# Mutating a minibinder against a ribonuclease P protein

The target was the ribonuclease P protein component from Nitrospirota.

Target sequence: MPNDSLRSLAKRRDFELVFKEGLSAAAKYLVVYARPNELSWNRLGLSVSKKIGNAVIRNRVKRLLREAVREVLEGASHHYDFVIVAKKTAAEAGLENFIREIEKFLPKISHEKSSDSIH

Starting binder sequence: QNPLGRLSNAEMRSFIEDFRAARRQGLSDEEAYTRVVEKYLGAEAARRHPYANFTEEDLEAILDAREAD

Computed backbone of the complex, before any changes:
């Protein structure tokens, strides 16, 4: 909902802090960084190199990554600054590929939906 | 904290060259990463910040991301 909205991580200083202090892992399509923030929303910075493809391809990858992050963070009780670096293979990835990689990265940082039977 | 964040962009570039050289000598990605982290940041940093599956291509993409807006 609006209070869980995903915003841009626009300032270079904020990118640098995530690169310096964030947890990170590389996978088939992505390198993902995240650190907790103290804001009331999540922030996402994307790095999608021209090496990945033309502008159409790069914009598609950016759109899918934003969607994947929103879905993975739905209902999360904590907020994070993310930086995601798309690898060349990301040009061939679909939404579910990105979701799975982001989900595998976050168990140490976000762990709210392991069971719906606990209230 | 990750060890690459402690390097300047120039140092990261030198790090990647050394990683590439270690790979050419036959070291795996993990061995090369550990050796080069140890070289630039010391043995404790290499031990504190375990390998996170970085390839040479990943390291180059990370540096490109750091150098771009």
């Amino acid at each position: 909902m609006p209070n869980d909205s995903l915003r841009s991580l626009a300032k270079r200083r904020d990118f640098e802090l995530v690169f310096k202090e964030g947890l990170s892992a590389a996978a088939k399509y992505l390198v993902v960084y995240a650190r907790p923030n103290e804001l009331s929303w999540n922030r996402l910075g994307l790095s999608v190199s021209k090496k990945i493809g033309n502008a159409v391809i790069r914009n598609r990858v950016k759109r899918l990554l934003r969607e994947a992050v929103r879905e993975v963070l739905e209902g999360a009780s904590h907020h994070y600054d993310f930086v995601i670096v798309a690898k060349k293979t990301a040009a061939e990835a679909g939404l579910e590929n990105f979701i799975r990689e982001i989900e595998k990265f976050l168990p140490k940082i976000s762990h709210e939906k392991s069971s719906d039977s606990i209230h | 904290q990750n060890p690459l964040g402690r390097l300047s962009n120039a140092e990261m570039r030198s790090f990647i060259e050394d990683f590439r050289a270690a790979r050419r000598q036959g070291l795996s990605d993990e061995e090369a990463y550990t050796r080069v982290v140890e070289k630039y940041l010391g043995a404790e940093a290499a031990r504190r910040h375990p390998y996170a599956n970085f390839t040479e291509e990943d390291l180059e993409a990370i540096l490109d991301a750091r150098e771009a807006d």

All structures and binding effects described here were predicted by computation, not measured.

1. The first mutation, D69Q, changed the binder's last residue, an aspartate with no steady contact with the target. Predicted binding improved, and this variant became the parent sequence. Gln69 rested against target Phe15, and a longer, neutral side chain probably suited that aromatic ring better than a carboxylate did.

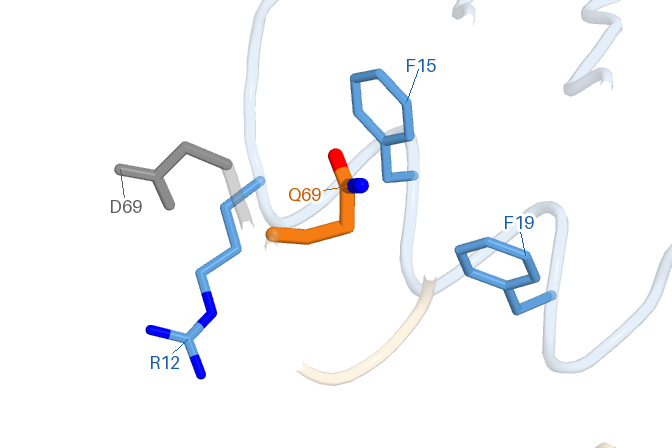
D69Q beside target Arg12, Phe15 and Phe19, with the old side chain in gray, the new one in orange and target residues in blue. These views use one predicted model apiece and draw its polar contacts as dashes; the text counts only contacts that most of the models share.

2. G5Q added a side chain to a loop near the binder's N-terminus, where Gly5 had grazed target Phe19 and Lys20. The variant was expected to be a weaker binder and was dropped. Gln5 lay against Lys20 and hydrogen-bonded to the target backbone at Phe19, Lys20 and Gly22, while binder Asn2 traded its bond to Gly22 for one to target Ser24. The glutamine may have disturbed a loop that already fitted.

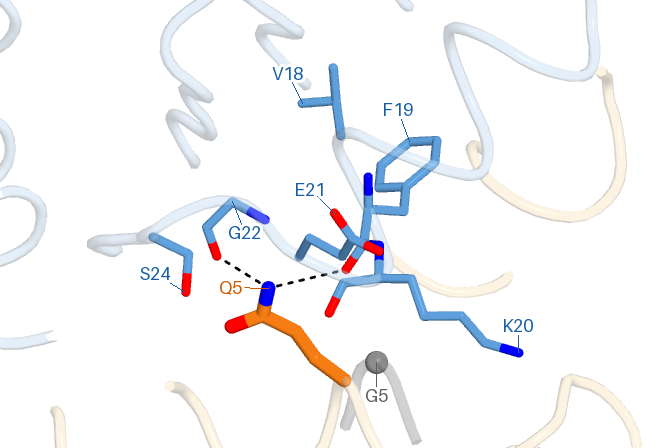
G5Q with target Phe19, Lys20, Gly22 and Ser24.

3. In the binder's fourth helix, D58Q replaced an aspartate that formed a salt bridge with target Lys87. Predicted binding was greatly reduced, so the parent sequence stayed. The variant could not be placed reliably on the target, leaving it unclear whether the lost charge or the added length mattered more.

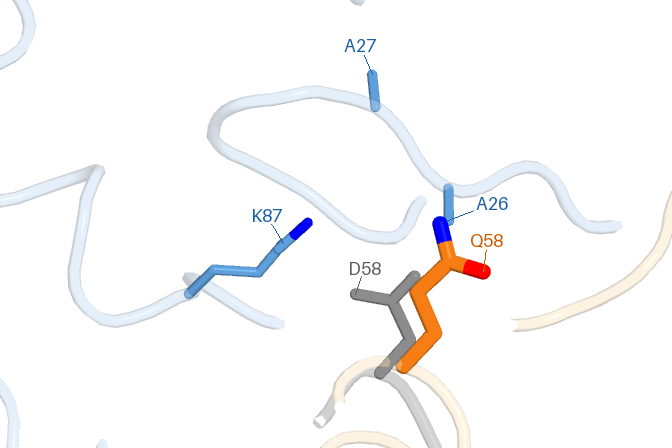
D58Q, laid onto the parent's pose, with target Ala26, Ala27 and Lys87.

4. N53G removed the side chain of a binder loop residue that had no lasting contact with the target. Predicted binding was essentially unchanged, and the variant was not carried forward. Gly53 only brushed target Ala26, and the asparagine had apparently contributed little.

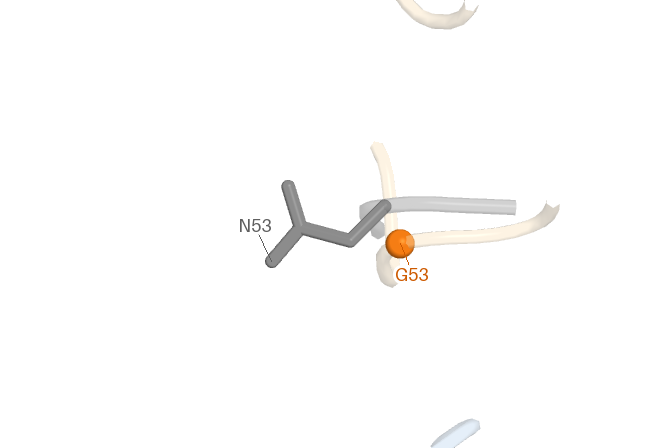
N53G, with no target residue close enough to be drawn.

5. Q1D put a negative charge on the binder's first residue, which had lightly touched target Gly22 and Leu23. The mutation was predicted to be harmless but no help, and the parent sequence was retained. Asp1 made only glancing contact with target Leu23, Ser24 and Ile118, consistent with a position on the fringe of the interface.

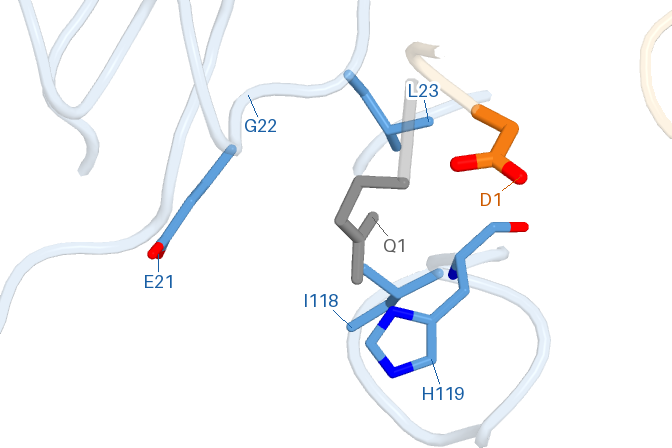
Q1D near target Glu21, Gly22, Leu23 and Ile118.

6. The next variant combined N53G with D58S, changing both the loop asparagine, which lacked a steady partner, and the aspartate paired with target Lys87. It was more likely to bind, by the model, and both mutations entered the parent sequence. Ser58 hydrogen-bonded to Lys87, while binder Ala52 settled against target Ala25 and made a backbone-to-backbone hydrogen bond with target Ala26. Since N53G alone had made little difference, the small serine may have let this loop approach the target's strand, though the flexible glycine could have assisted.

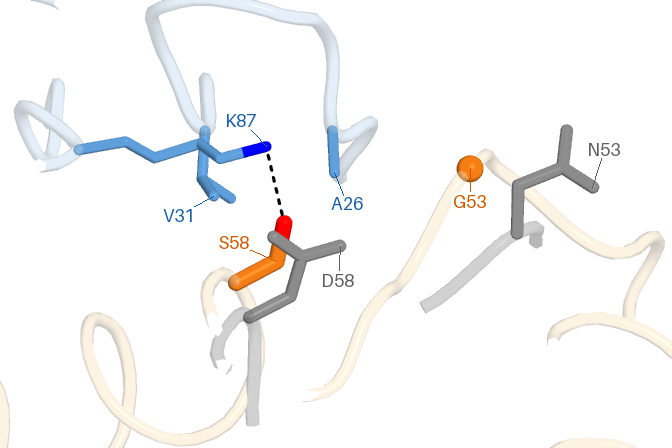
D58S and N53G with target Ala26, Val31 and Lys87.

7. S58E exchanged that serine, hydrogen-bonded to target Lys87, for a glutamate. This was expected to hurt badly, and Ser58 was kept. No dependable bound arrangement emerged, even though glutamate could in principle pair with lysine. Together with D58Q, the result suggested that a long side chain fitted poorly here, whatever its charge.

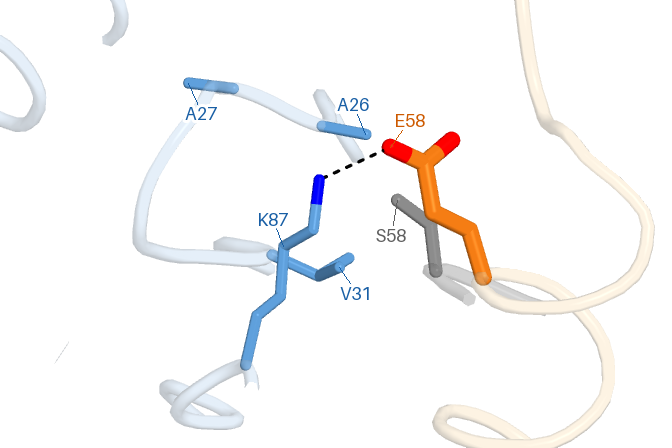
S58E with target Ala26, Ala27, Val31 and Lys87.

8. Farther along the fourth helix, D64L replaced the binder's salt-bridge partner for target Lys51. Predicted binding was reduced, and the variant was set aside. Leu64 still leaned on the lysine, but nonpolar contact apparently could not make up for the lost pairing of charges.

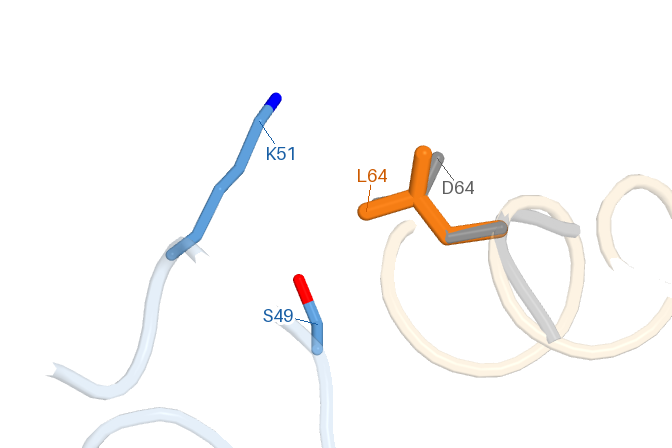
D64L beside target Ser49 and Lys51.

9. T34R and A61D were made together. Thr34, in the binder's second helix, had no steady target contact, and Ala61, in the fourth, just reached target Val85 and Ala86. The pair was predicted to be harmful and was not kept. Arg34 found no partner on the target, Asp61 formed a salt bridge with target Lys51, and binder Ser58 lost its hydrogen bond to target Lys87. That trade may have been unfavorable, although neither mutation was tested alone.

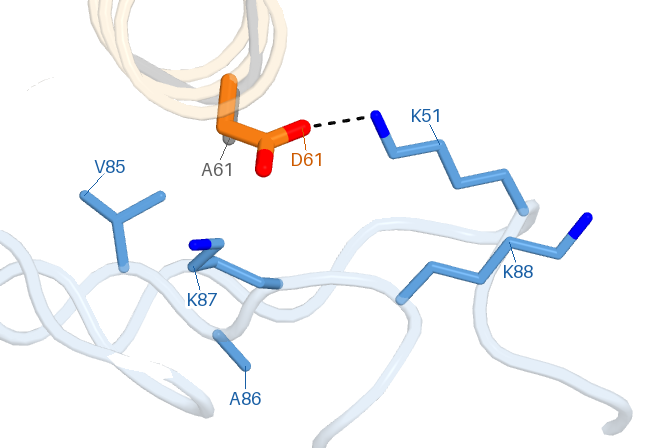
A61D among target Lys51, Val85, Ala86 and Lys87.

10. A65Y introduced an aromatic ring into the fourth helix, where binder Ala65 had nestled against target Phe19 and Val85. By the model, this variant was far less likely to bind, and the alanine stayed. No convincing complex was found, probably because tyrosine could not fit a space that suited a methyl group.

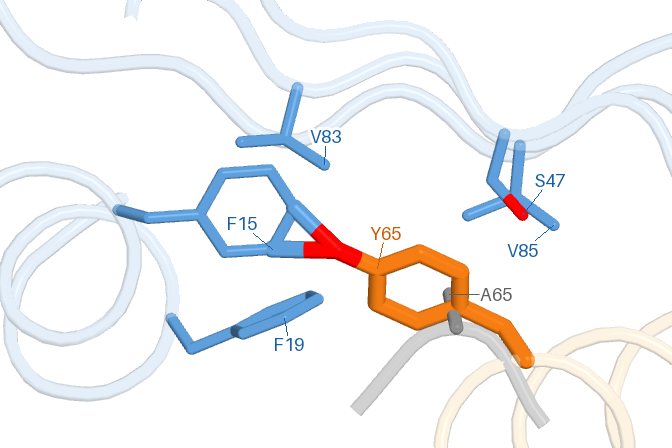
A65Y among target Phe15, Phe19, Ser47 and Val85.

11. D64F and Q69M made the binder's C-terminal region more hydrophobic. Asp64 had paired with target Lys51, and Gln69 had lain against target Arg12 and Phe15. The variant was expected to be a much weaker binder and was discarded. Phe64 contacted target Ser49, while Met69 touched target Phe15 and Phe19. Losing the salt bridge plausibly contributed, as with D64L, but the methionine's share could not be separated.

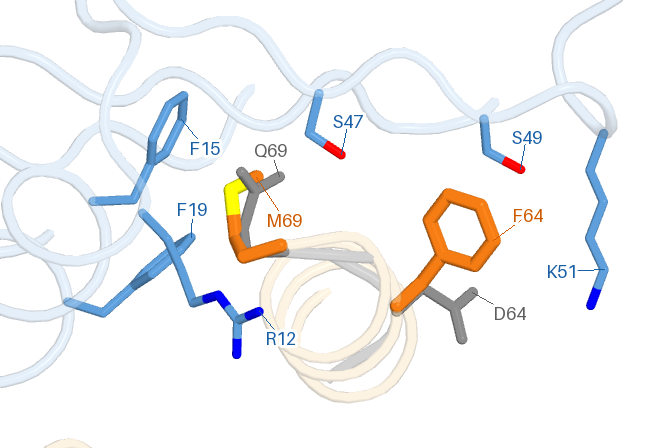
D64F and Q69M with target Arg12, Phe15, Phe19, Ser49 and Lys51.

12. A61V enlarged the binder alanine that skimmed target Val85 and Ala86. The mutation was expected to hurt, leaving the parent sequence as it was. Val61 made fuller contact, with target Val85 and Lys87, but its branched side chain may have crowded the interface or suited the helix less well than alanine.

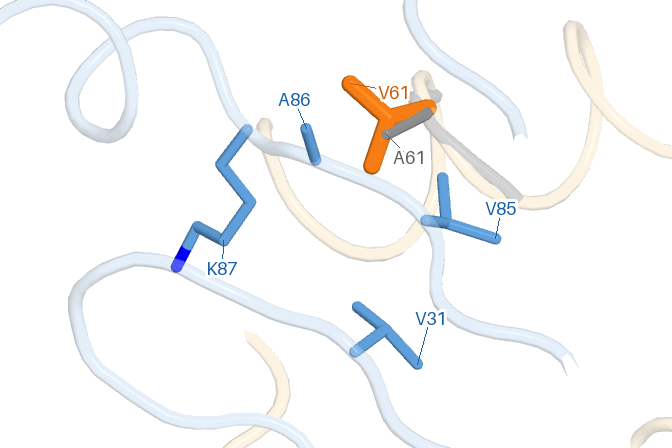
A61V with target Val31, Val85, Ala86 and Lys87.

13. I62V trimmed one carbon from a fourth-helix side chain that sat against target Val31 and Tyr33. Predicted binding improved greatly, and the variant became the parent sequence. Val62 kept both partners, and binder Phe54 now reached Val31 too, although binder Ala65 lost contact with target Phe19. The smaller hydrophobic residue probably allowed a snugger fit against the target's strands.

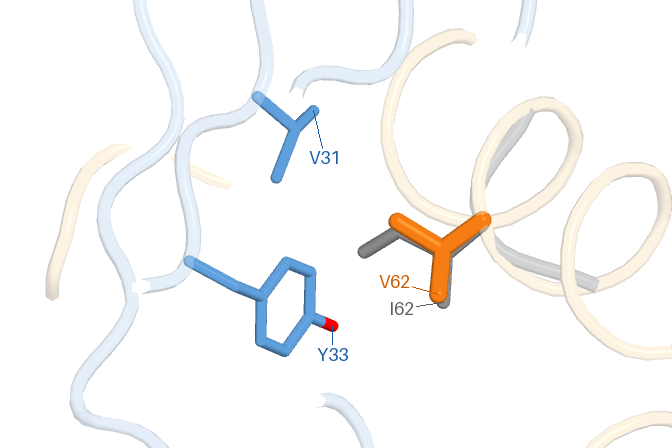
I62V beside target Val31 and Tyr33.

14. Back in the N-terminal loop, G5A added just a methyl group where binder Gly5 had made faint contact with target Phe19 and Lys20. It was predicted to be very harmful and was not adopted. Ala5 pressed against Lys20, and binder Ala52 lost contact with target Ala25. With both alanine and glutamine disfavored, this position seemed to need glycine's small size or backbone freedom.

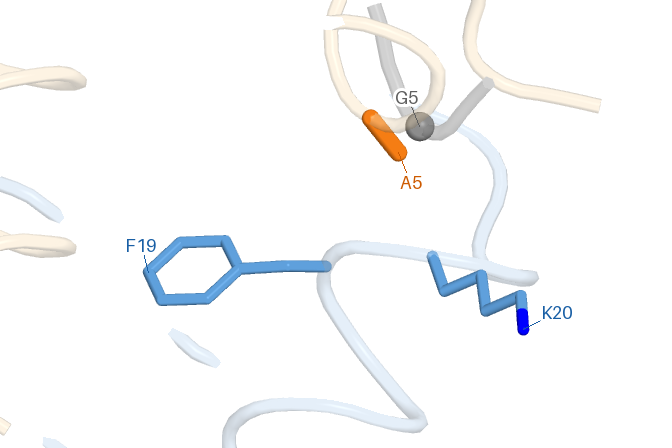
G5A beside target Phe19 and Lys20.

15. S58D restored the original aspartate in place of the serine hydrogen-bonded to target Lys87. Predicted binding was sharply reduced, so serine remained. Asp58 regained the salt bridge and touched target Val31, but binder Ala52 lost target Ala25, and binder Glu57 lost its contact with Lys87 and its hydrogen bond to the backbone of target Lys88. This single change showed that serine mattered in this parent, probably by leaving its neighbors room to engage.

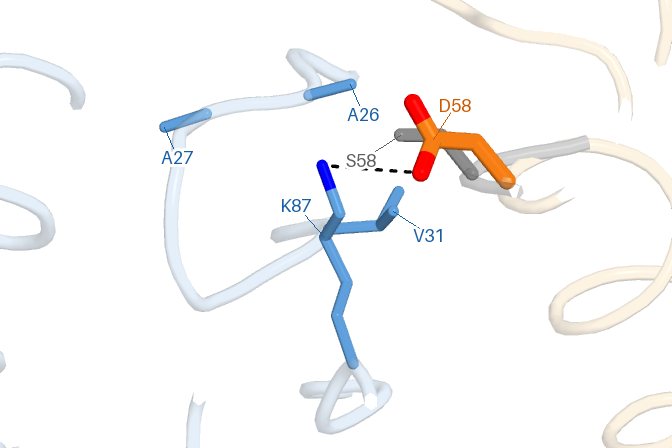
S58D with target Ala26, Ala27, Val31 and Lys87.

16. Q1L and Q69W altered both ends of the binder. Gln1 had loosely bordered target Lys20 through Leu23, and Gln69 had rested on target Phe15. The model made this variant much less likely to bind, and both glutamines stayed. Leu1 hardly engaged the target, whereas Trp69 spread across target Arg12, Phe15 and Gly45. Other contacts were gained as well, but binder Asn2 lost its bond to target Gly22, and binder Ala52 parted from target Ala25. The bulky ring may have shifted the binder, though its effect was not isolated.

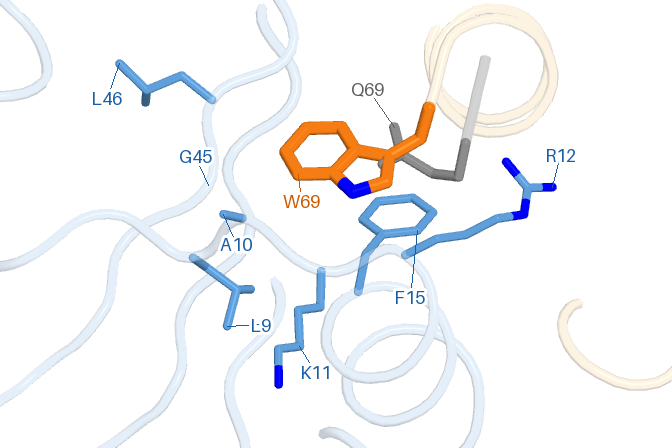
Q69W with target residues including Arg12, Phe15 and Gly45.

17. F54I was paired with S58D. Binder Phe54 had reached from its loop to target Ala26 and Val31, and Ser58 had bonded to target Lys87. A far weaker binder was expected, and neither mutation was kept. Asp58 formed its salt bridge, but Ile54 only grazed Ala26, and binder Ala52 lost its hold on target Ala25 and Ala26. Because S58D alone was already predicted to be very harmful, the cost of removing the ring remained uncertain.

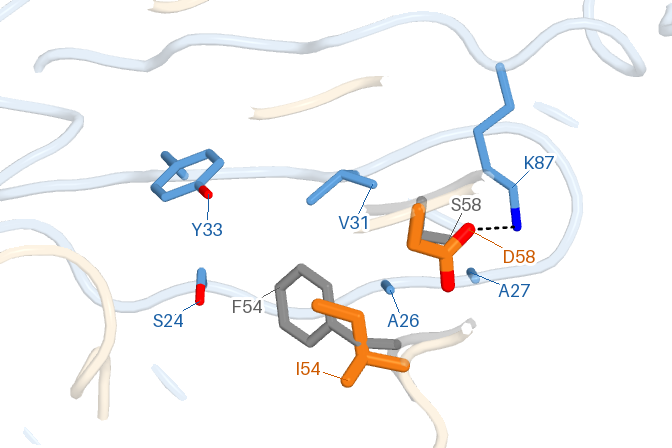
F54I and S58D with target Ala26, Val31, Tyr33 and Lys87.

18. A52N changed the binder loop alanine that touched target Ala25 and shared a backbone hydrogen bond with target Ala26. Predicted binding stayed about the same, and the parent sequence was kept. Asn52 preserved both interactions and added a hydrogen bond to the backbone of target Ser24. That bond may only have repaid the cost of taking the amide out of water.

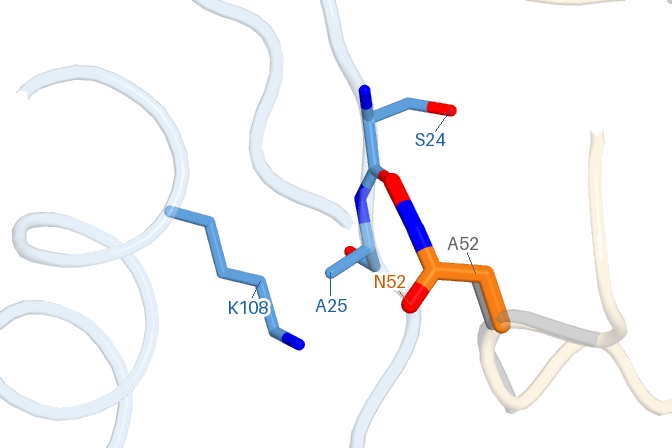
A52N near target Ser24, Ala25 and Lys108.

The best design overall was variant 13, carrying N53G, D58S, I62V and D69Q. It was expected to be a much stronger binder than the starting sequence, and its interface was modelled with confidence.

Final binder sequence: QNPLGRLSNAEMRSFIEDFRAARRQGLSDEEAYTRVVEKYLGAEAARRHPYAGFTEESLEAVLDAREAQ

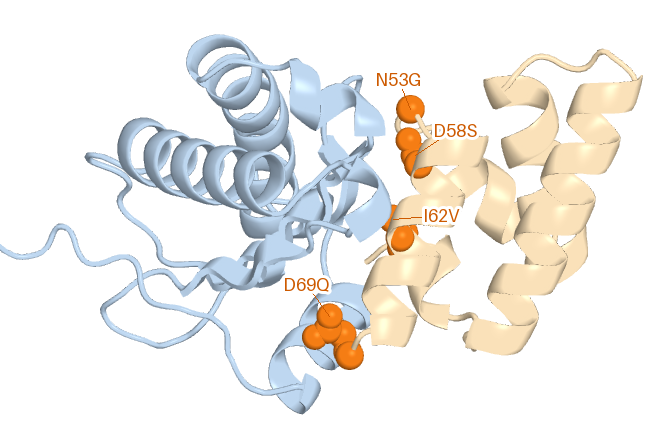
The final complex, with the target in pale blue, the binder in pale orange and side chains that differ from the start as orange spheres.

The predictions favored a binder whose fourth helix presented compact side chains to the target's strands: valine at 62 against target Val31 and Tyr33, and alanines at 61 and 65 near target Val85. Polar residues flanked this patch, with binder Ser58 hydrogen-bonding to target Lys87, binder Glu57 bonding to the backbone of target Lys88, and binder Asp64 pairing with target Lys51. Toward the C-terminus, binder Arg66 lay against target Phe19, and a neutral glutamine at 69 suited target Phe15.

In the binder's loops, the favored design placed Phe54 against target Ala26 and Val31 and joined the backbone of residue 52 to that of Ala26, with either alanine or asparagine tolerated at 52. It also kept glycine at 5, near where binder Asn2 bonded to the backbone of target Phe19 and Gly22.

The predictions argued against larger side chains at binder positions 5, 58, 61 and 65, and against a hydrophobic replacement for Asp64. A new salt bridge or hydrogen bond was no guarantee of better predicted binding, especially when it came at the expense of contacts elsewhere.